Target, a DUF5678 domain-containing protein from Alphaproteobacteria: MDIEREKREVDRNYGVFMPRLAEFLPDHRDQWALMRDGEVLGFYEKPGEAIDEARSRFADEIFSLQEVTDERIDLGFYSHVAIH

Starting binder, a nanobody: DVQLVESGGGSVQAGGSLRLSCAASGKLYSDDAIGWFRQAPGKEREGVAAGLVGYSFIYYADSVKGRFTVSLDNAENTVYLQMNSLKPEDTALYYCAALLGSSSGLLRASAYDYWGQGTQVTVSS

Here is the predicted structure of the unmutated complex.
């Protein structure tokens, strides 16, 4: 997996998502936004549902998930890496 | 209903590697989240890595991505944190935590229900 390609995708999606967070909160608080190529593709109640959808659609696994929350997160940036 | 025991901490020179283990006493399911968190003296606790181990989907703090890797051994019911290219800034008490059956709060330490006692990692320059 190309870590640099994943980082660029996550960074692009994060840059699109954060300015629009206030727009998403009224209807999607505590949901998970599936993103690819700087676009919000859908909102999901559980992150596992979003992961299943993304993997069924995107063989390259280049996507990111953003929790729709205004609470402070402890992990900093959103990213994912396949584990062995 | 799960107990977590961390091990594998120790002292290492900068550039070195360590592998932390988090042994779980109960079964972990695909929707369960496991997280690694750390706290250095005088600093706030911060997330290191967390995710849905059954989905092989892990978030990493930007400061550790590419250097740290989470893995699962289902046979041993144990989650690992492989730490490579260690820096003095990685010095901290490392905790394993579990969030059972939740779709929310996976990226926030306050949402995690079960915590280990911590294992110390010290990286000298």
């Amino acid at each position: 997996m190309d870590i640099e390609r994943e980082k660029r995708e996550v960074d692009r999606n994060y840059g699109v998502f954060m300015p629009r967070l206030a727009e998403f909160l009224p209807d999607h608080r505590d949901q998970w936004a599936l993103m690819r190529d700087g676009e919000v593709l859908g909102f999901y109640e559980k992150p596992g549902e979003a992961i299943d959808e993304a993997r069924s659609r995107f063989a390259d696994e280049i996507f990111s998930l953003q929790e729709v929350t205004d609470e402070r997160i402890d992990l900093g940036f959103y990213s994912h890496v396949a584990i062995h | 209903d799960v107990q977590l025991v961390e091990s594998g901490g120790g002292s290492v020179q900068a550039g070195g590697s360590l592998r932390l283990s988090c042994a779980a006493s109960g079964k972990l399911y695909s929707d369960d989240a496991i997280g690694w968190f750390r706290q250095a003296p005088g600093k706030e606790r911060e997330g290191v890595a967390a995710g849905l181990v059954g989905y092989s989907f892990i978030y990493y703090a930007d400061s550790v991505k590419g250097r740290f890797t989470v893995s699962l051994d289902n046979a041993e019911n144990t989650v690992y944190l492989q730490m490579n290219s260690l820096k003095p800034e990685d010095t901290a008490l490392y905790y394993c935590a579990a969030l059972l059956g939740s779709s929310s709060g996976l990226l926030r330490a306050s949402a995690y229900d079960y915590w280990g006692q911590g294992t110390q990692v010290t990286v000298s320059s």

The target site comprises a helix (P47 to R55), a hydrophobic patch (W32, L65), nearby acidic residues (D30, E45, E67, E71) and a segment from I73 to H84. Initially, the binder's CDR2 loop meets the helix and L65, while CDR3 reaches W32, E67 and the region around D74. Numbering is sequential along each chain, not by antibody convention, and all substitutions are in the binder. The structures and binding effects described here are computed, not measured.

The first mutant carries S104R and G105R in CDR3. Binder S104 grazes target D30 and E67, and the G105 backbone hydrogen-bonds to E67. With these substitutions, the starting sequence is predicted to be outperformed. R104 forms a salt bridge with target E45 and hydrogen bonds to the D30 and E45 backbones, while R105 makes little contact. Positive charge probably suits this acidic edge. This mutant becomes the parent sequence.

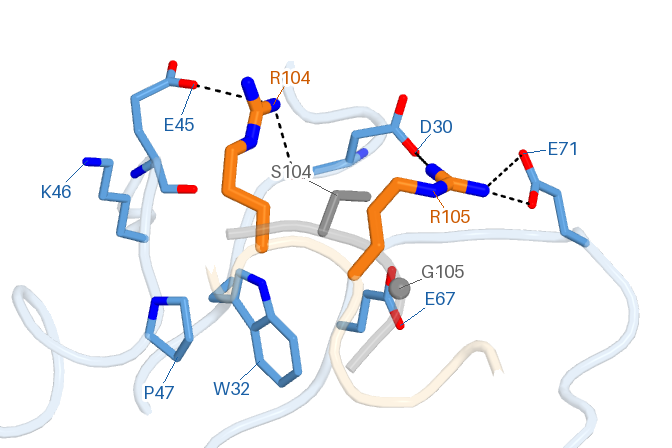
S104R and G105R near target D30, E45 and E67, with old side chains gray, new ones orange and target residues blue. These views use one predicted model apiece and draw its polar contacts as dashes; the text goes by what most predictions agree on, which may be fewer bonds.

Y55R, S56D and I58Y alter CDR2. Binder Y55 lies against target G48, I51 and D52, hydrogen-bonding to D52, while binder S56 and I58 make only glancing contacts. Modelling suggests far poorer binding, with no reliable placement on the target. Lost ring packing or added bulk at 58 could be responsible.

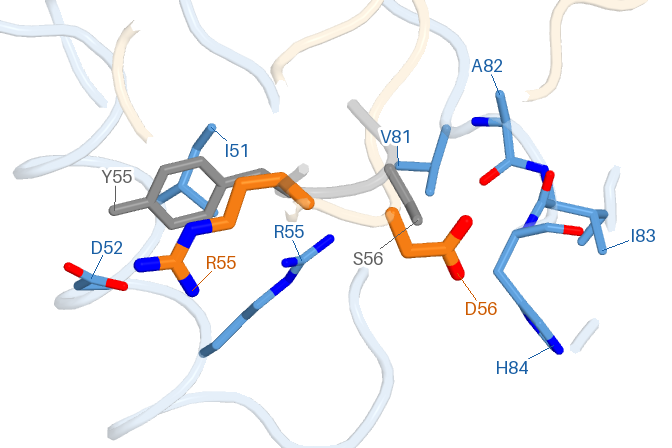
Y55R and S56D overlaid on the parent pose, near target I51, D52 and R55.

I58V and Y59N replace an isoleucine that skims target V81 and a tyrosine that contacts target W32, F77, Y78 and S79 and hydrogen-bonds to the L65 backbone. The modelled complex appears less stable than that of the parent sequence. The binder shifts and its N59 only brushes target L75, suggesting that asparagine is too small for this aromatic surface.

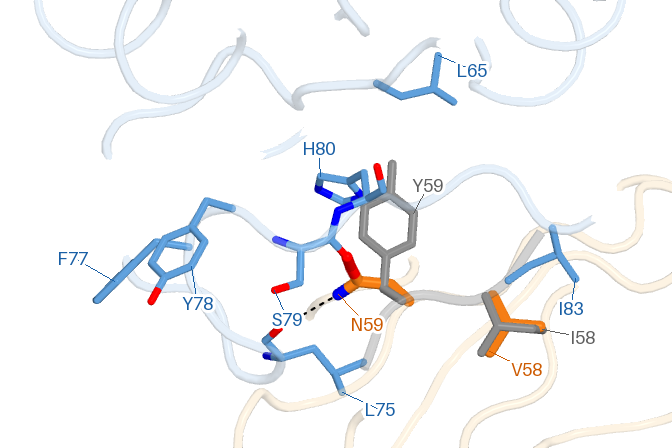
I58V and Y59N near target L65, L75, F77 and Y78.

F57W and Y59E change that same tyrosine and binder F57, which rests on target I51, F63, L65 and V81. Predicted binding falls sharply, and no dependable complex emerges. A larger ring may crowd the patch, and glutamate is probably costly to bury.

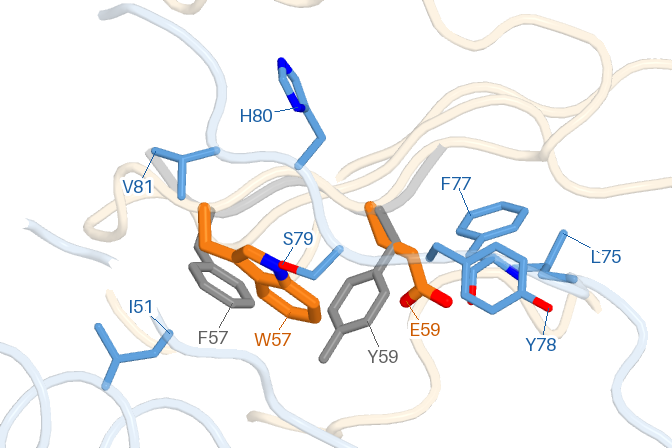
F57W and Y59E overlaid on the parent pose, near target I51, F77 and Y78.

Y59A and L107G remove the ring beside target Y78 and a CDR3 leucine touching target W32, I73 and F77. The parent sequence is expected to remain the better binder. G107 makes backbone hydrogen bonds with target D74, L75 and Y78, but binder A59 retains little contact. The bonds apparently do not repay the lost hydrophobic packing.

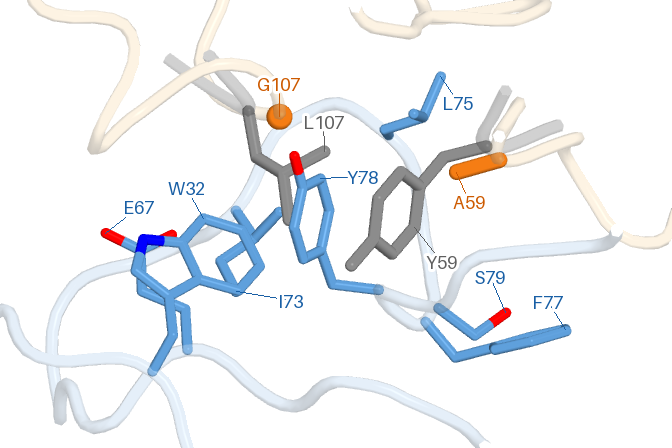
Y59A and L107G near target W32, I73, F77 and Y78.

F57I and L106Q affect the phenylalanine beside target I51 and L65 and a leucine resting on target W32 and P47. The calculation points to much poorer binding and leaves the pose uncertain. Losing a ring and placing an amide on a nonpolar patch may both contribute.

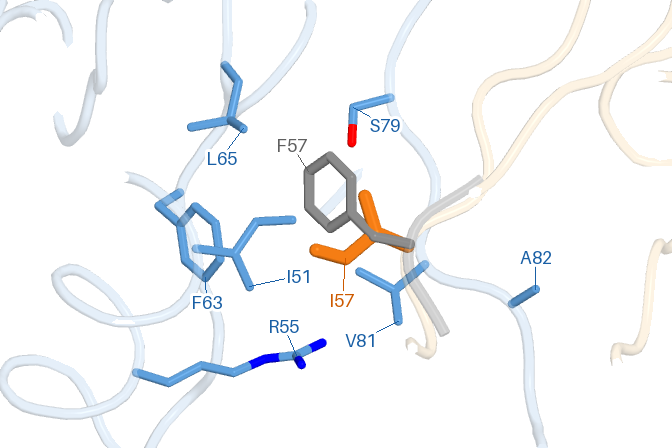
F57I overlaid on the parent pose, near target I51, F63 and L65.

Y55Q and L107I replace the tyrosine on the target helix and the leucine against target W32, I73 and F77. The predicted complex appears far less stable, without a well-defined arrangement. Glutamine may cover the helix poorly, and isoleucine's branch near the backbone may strain CDR3.

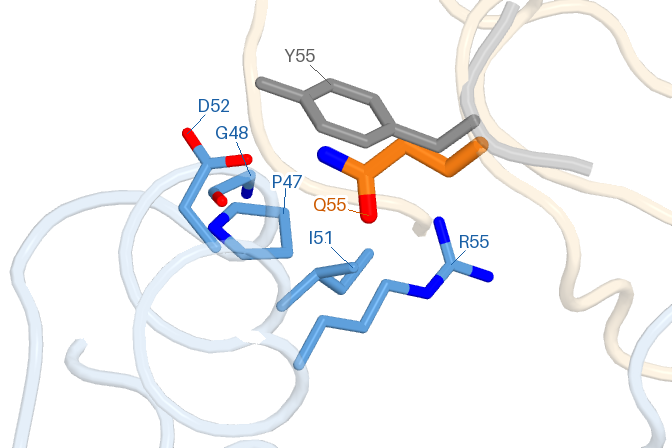
Y55Q overlaid on the parent pose, near target G48, I51 and D52.

D31Y and L107P change a CDR1 aspartate salt-bridged to target K46 and, again, the leucine beside target I73. Computed binding drops steeply, and the binder cannot be placed with confidence. Tyrosine cannot keep the charge pair, and proline may distort the loop.

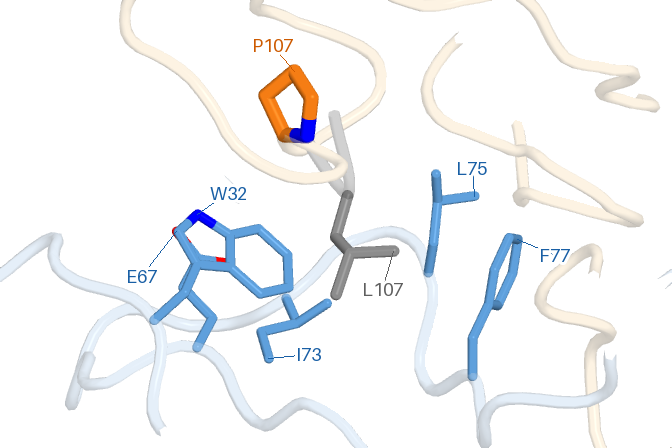
L107P overlaid on the parent pose, near target W32, I73 and F77.

L52V and L107G shorten two leucines, which touch target P47 and the W32 region respectively. The parent sequence is predicted to bind far better, and the mutant has no convincing pose. L107G does less harm alongside Y59A, hinting that the reach of binder L52 matters, although L52V is not tested alone.

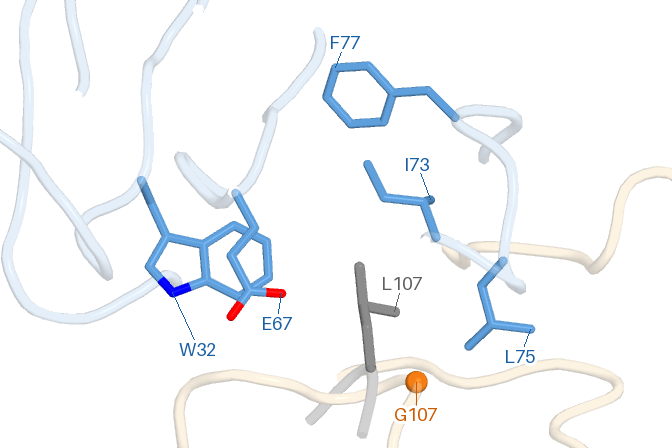
L107G near target W32, I73 and F77.

R104S and R105P remove the arginine paired with target E45 and its neighbor, which grazes target D30 and E67. Modelling indicates much weaker binding and no settled pose. The salt bridge is necessarily lost, but the starting binder also has S104, so proline's backbone restriction probably adds to the damage.

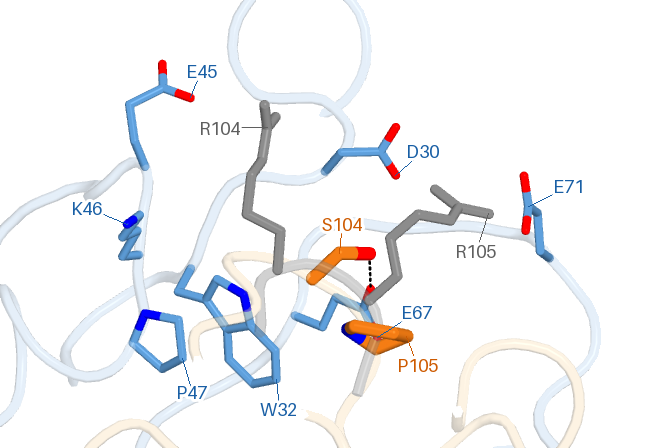
R104S and R105P near target D30, E45 and E67.

S103Y and R104N replace a serine against target P47 and the arginine bridging to target E45. The computed complex appears less stable than the parent's. Binder Y103 still contacts P47, but N104 makes only faint contacts, plausibly because it lacks arginine's length and charge.

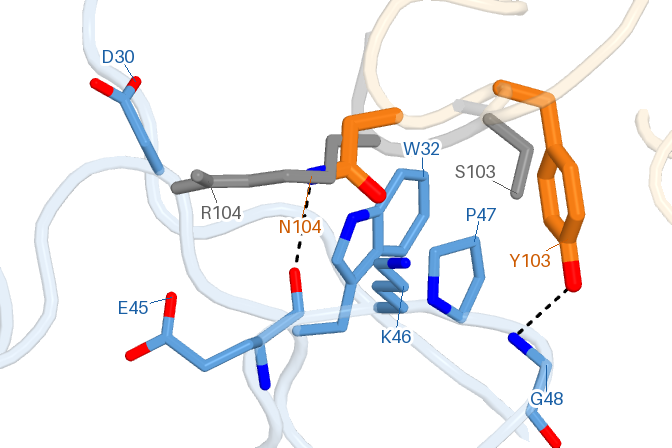
S103Y and R104N near target E45, K46 and P47.

Y55M, S103Y and R108Y alter two residues on the target helix and an arginine that forms salt bridges with target E67 and E71 and a hydrogen bond with T69. Predicted binding goes down greatly, leaving no trustworthy pose. Loss of those bridges is one plausible cause among the three changes.

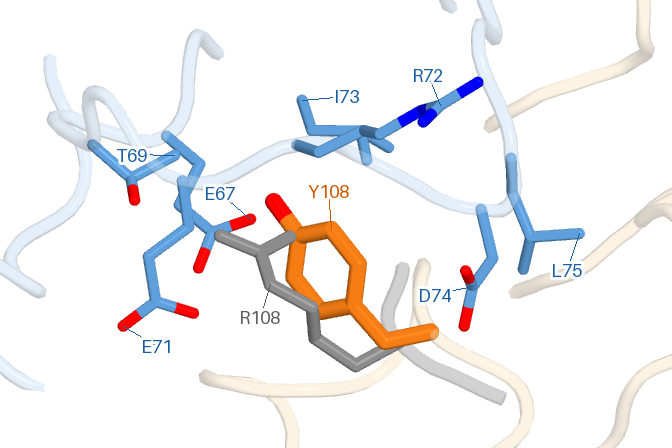
R108Y overlaid on the parent pose, near target E67, T69 and E71.

R104L, A109L and S110Y replace the partner of target E45 and two small residues beside target D74, to which the binder's A109 backbone hydrogen-bonds. The parent sequence is expected to be much the better binder, and the mutant's placement is unresolved. Lost charge and crowding near D74 are possible reasons.

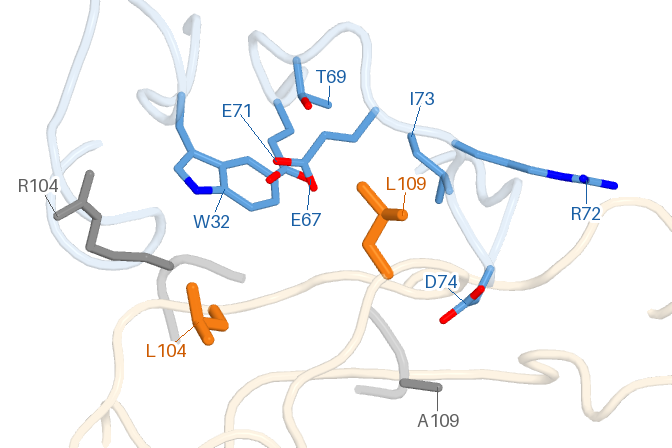
R104L and A109L overlaid on the parent pose, with target W32, I73 and D74.

Y59F and S103N change the tyrosine hydrogen-bonded to the target L65 backbone and the serine on target P47. The calculation suggests better binding. Binder F59 sits against target W32 and L65, binder L107 gains contact with target L75, and N103 hardly reaches the target. With the other substitutions at 59, this implies that the ring matters more than its hydroxyl. Both substitutions enter the parent sequence.

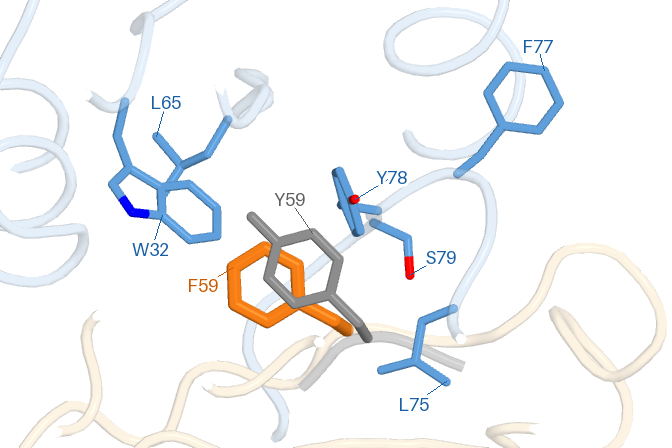
Y59F near target W32, L65 and Y78.

S56G and L107R replace a serine now touching target H84 and the leucine on target W32, I73 and L75. The modelled complex appears less stable than the parent's. Binder R107 keeps that packing and adds a salt bridge to target E67, so its contacts do not explain the decline. Glycine may loosen CDR2, and binder R108 loses its hydrogen bond to target T69.

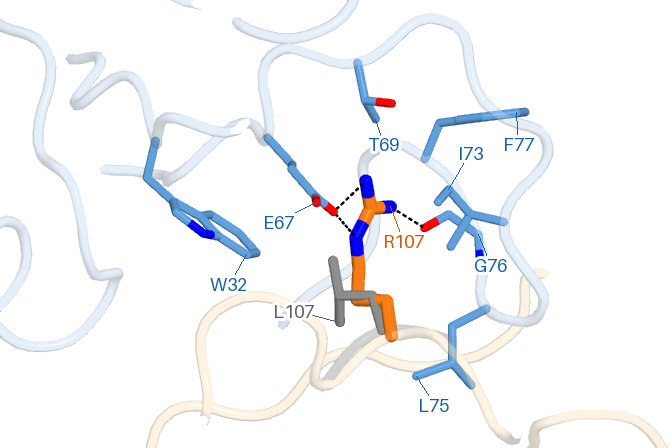
L107R near target W32, E67, I73 and L75.

V53I and Y55K change a valine with no persistent target contact and the tyrosine on target G48, I51 and D52. Expected binding falls a long way, and no clear pose remains to show why. The larger residue at 53 might reshape CDR2, but the two effects cannot be separated.

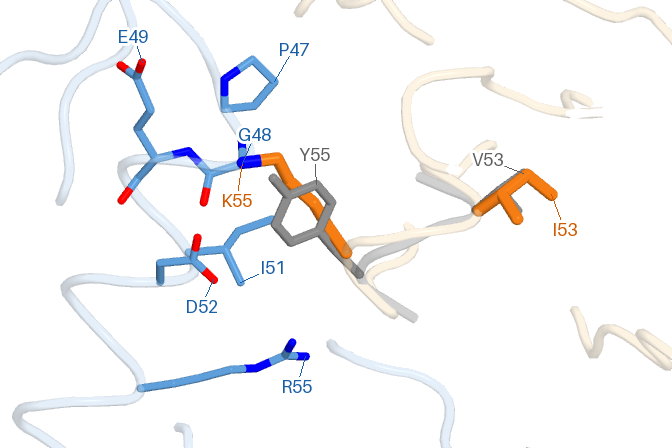
V53I and Y55K overlaid on the parent pose, near target G48, I51 and D52.

Y55K, S56D and L107R replace residues touching the target helix, target H84, and target W32, I73 and L75, respectively. With these substitutions, the parent sequence is predicted to be outperformed. The pose shifts, and binder K55, R105 and R107 form salt bridges with target D52, D30 and E67, respectively, while binder D56 makes little contact. Each substitution has appeared in a poorer mutant, so the benefit of charge pairing probably depends on the combination. All three are carried forward.

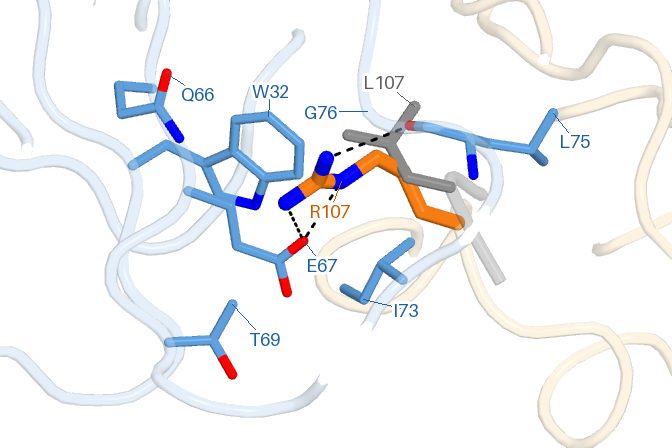
L107R near target E67, I73, L75 and G76.

I34V and L106F alter a CDR1 residue without steady target contact and a leucine that now only grazes target P47. Modelling suggests better binding than the parent sequence. Binder F106 lies against target W32 and P47, while binder V34 still lacks a steady contact. The ring probably restores packing lost in the shift, though an indirect effect of I34V is possible. Both are kept.

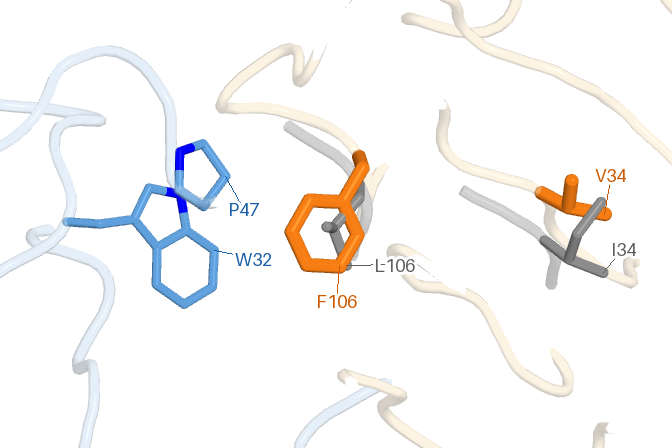
I34V and L106F, with target W32 and P47.

The best design overall, predicted to bind far better than the start, is: DVQLVESGGGSVQAGGSLRLSCAASGKLYSDDAVGWFRQAPGKEREGVAAGLVGKDFIFYADSVKGRFTVSLDNAENTVYLQMNSLKPEDTALYYCAALLGSNRRFRRASAYDYWGQGTQVTVSS

It carries I34V, Y55K, S56D, Y59F, S103N, S104R, G105R, L106F and L107R, and its interface is modelled with confidence.

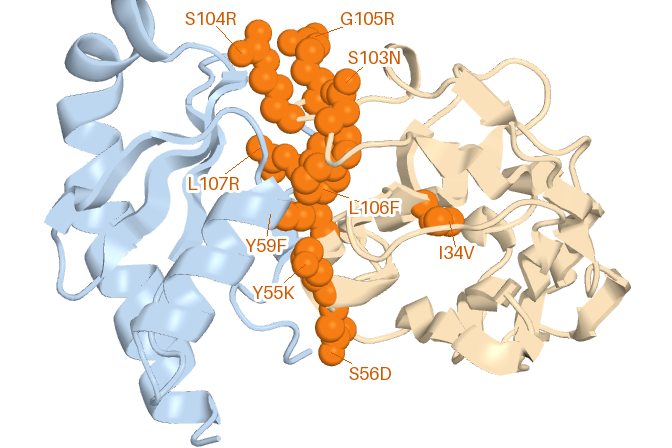
The final complex, with the target pale blue, the binder pale orange and side chains that differ from the start as orange spheres.

For this target, the predictions favor an aromatic core bordered by positive charge. Binder F57, F59 and F106 gather around target W32 and between them cover P47, I51, L65 and L75 to Y78, with binder L52 also on target P47. Long basic side chains suit the acidic border: binder K55 pairs with target D52, R104 with E45, R105 with D30, R107 with E67, and R108 with D30, E67 and E71. The predictions disfavor mutants with small or polar nonaromatic residues at binder position 59, glutamine at 106, uncharged residues at 104 or 108, proline at 105 or 107, glycine at 56 or 107, or replacements of L52 or F57. Because the substitutions come in groups, these preferences are inferences, and K55, D56 and R107 in particular are favored only where they occur together.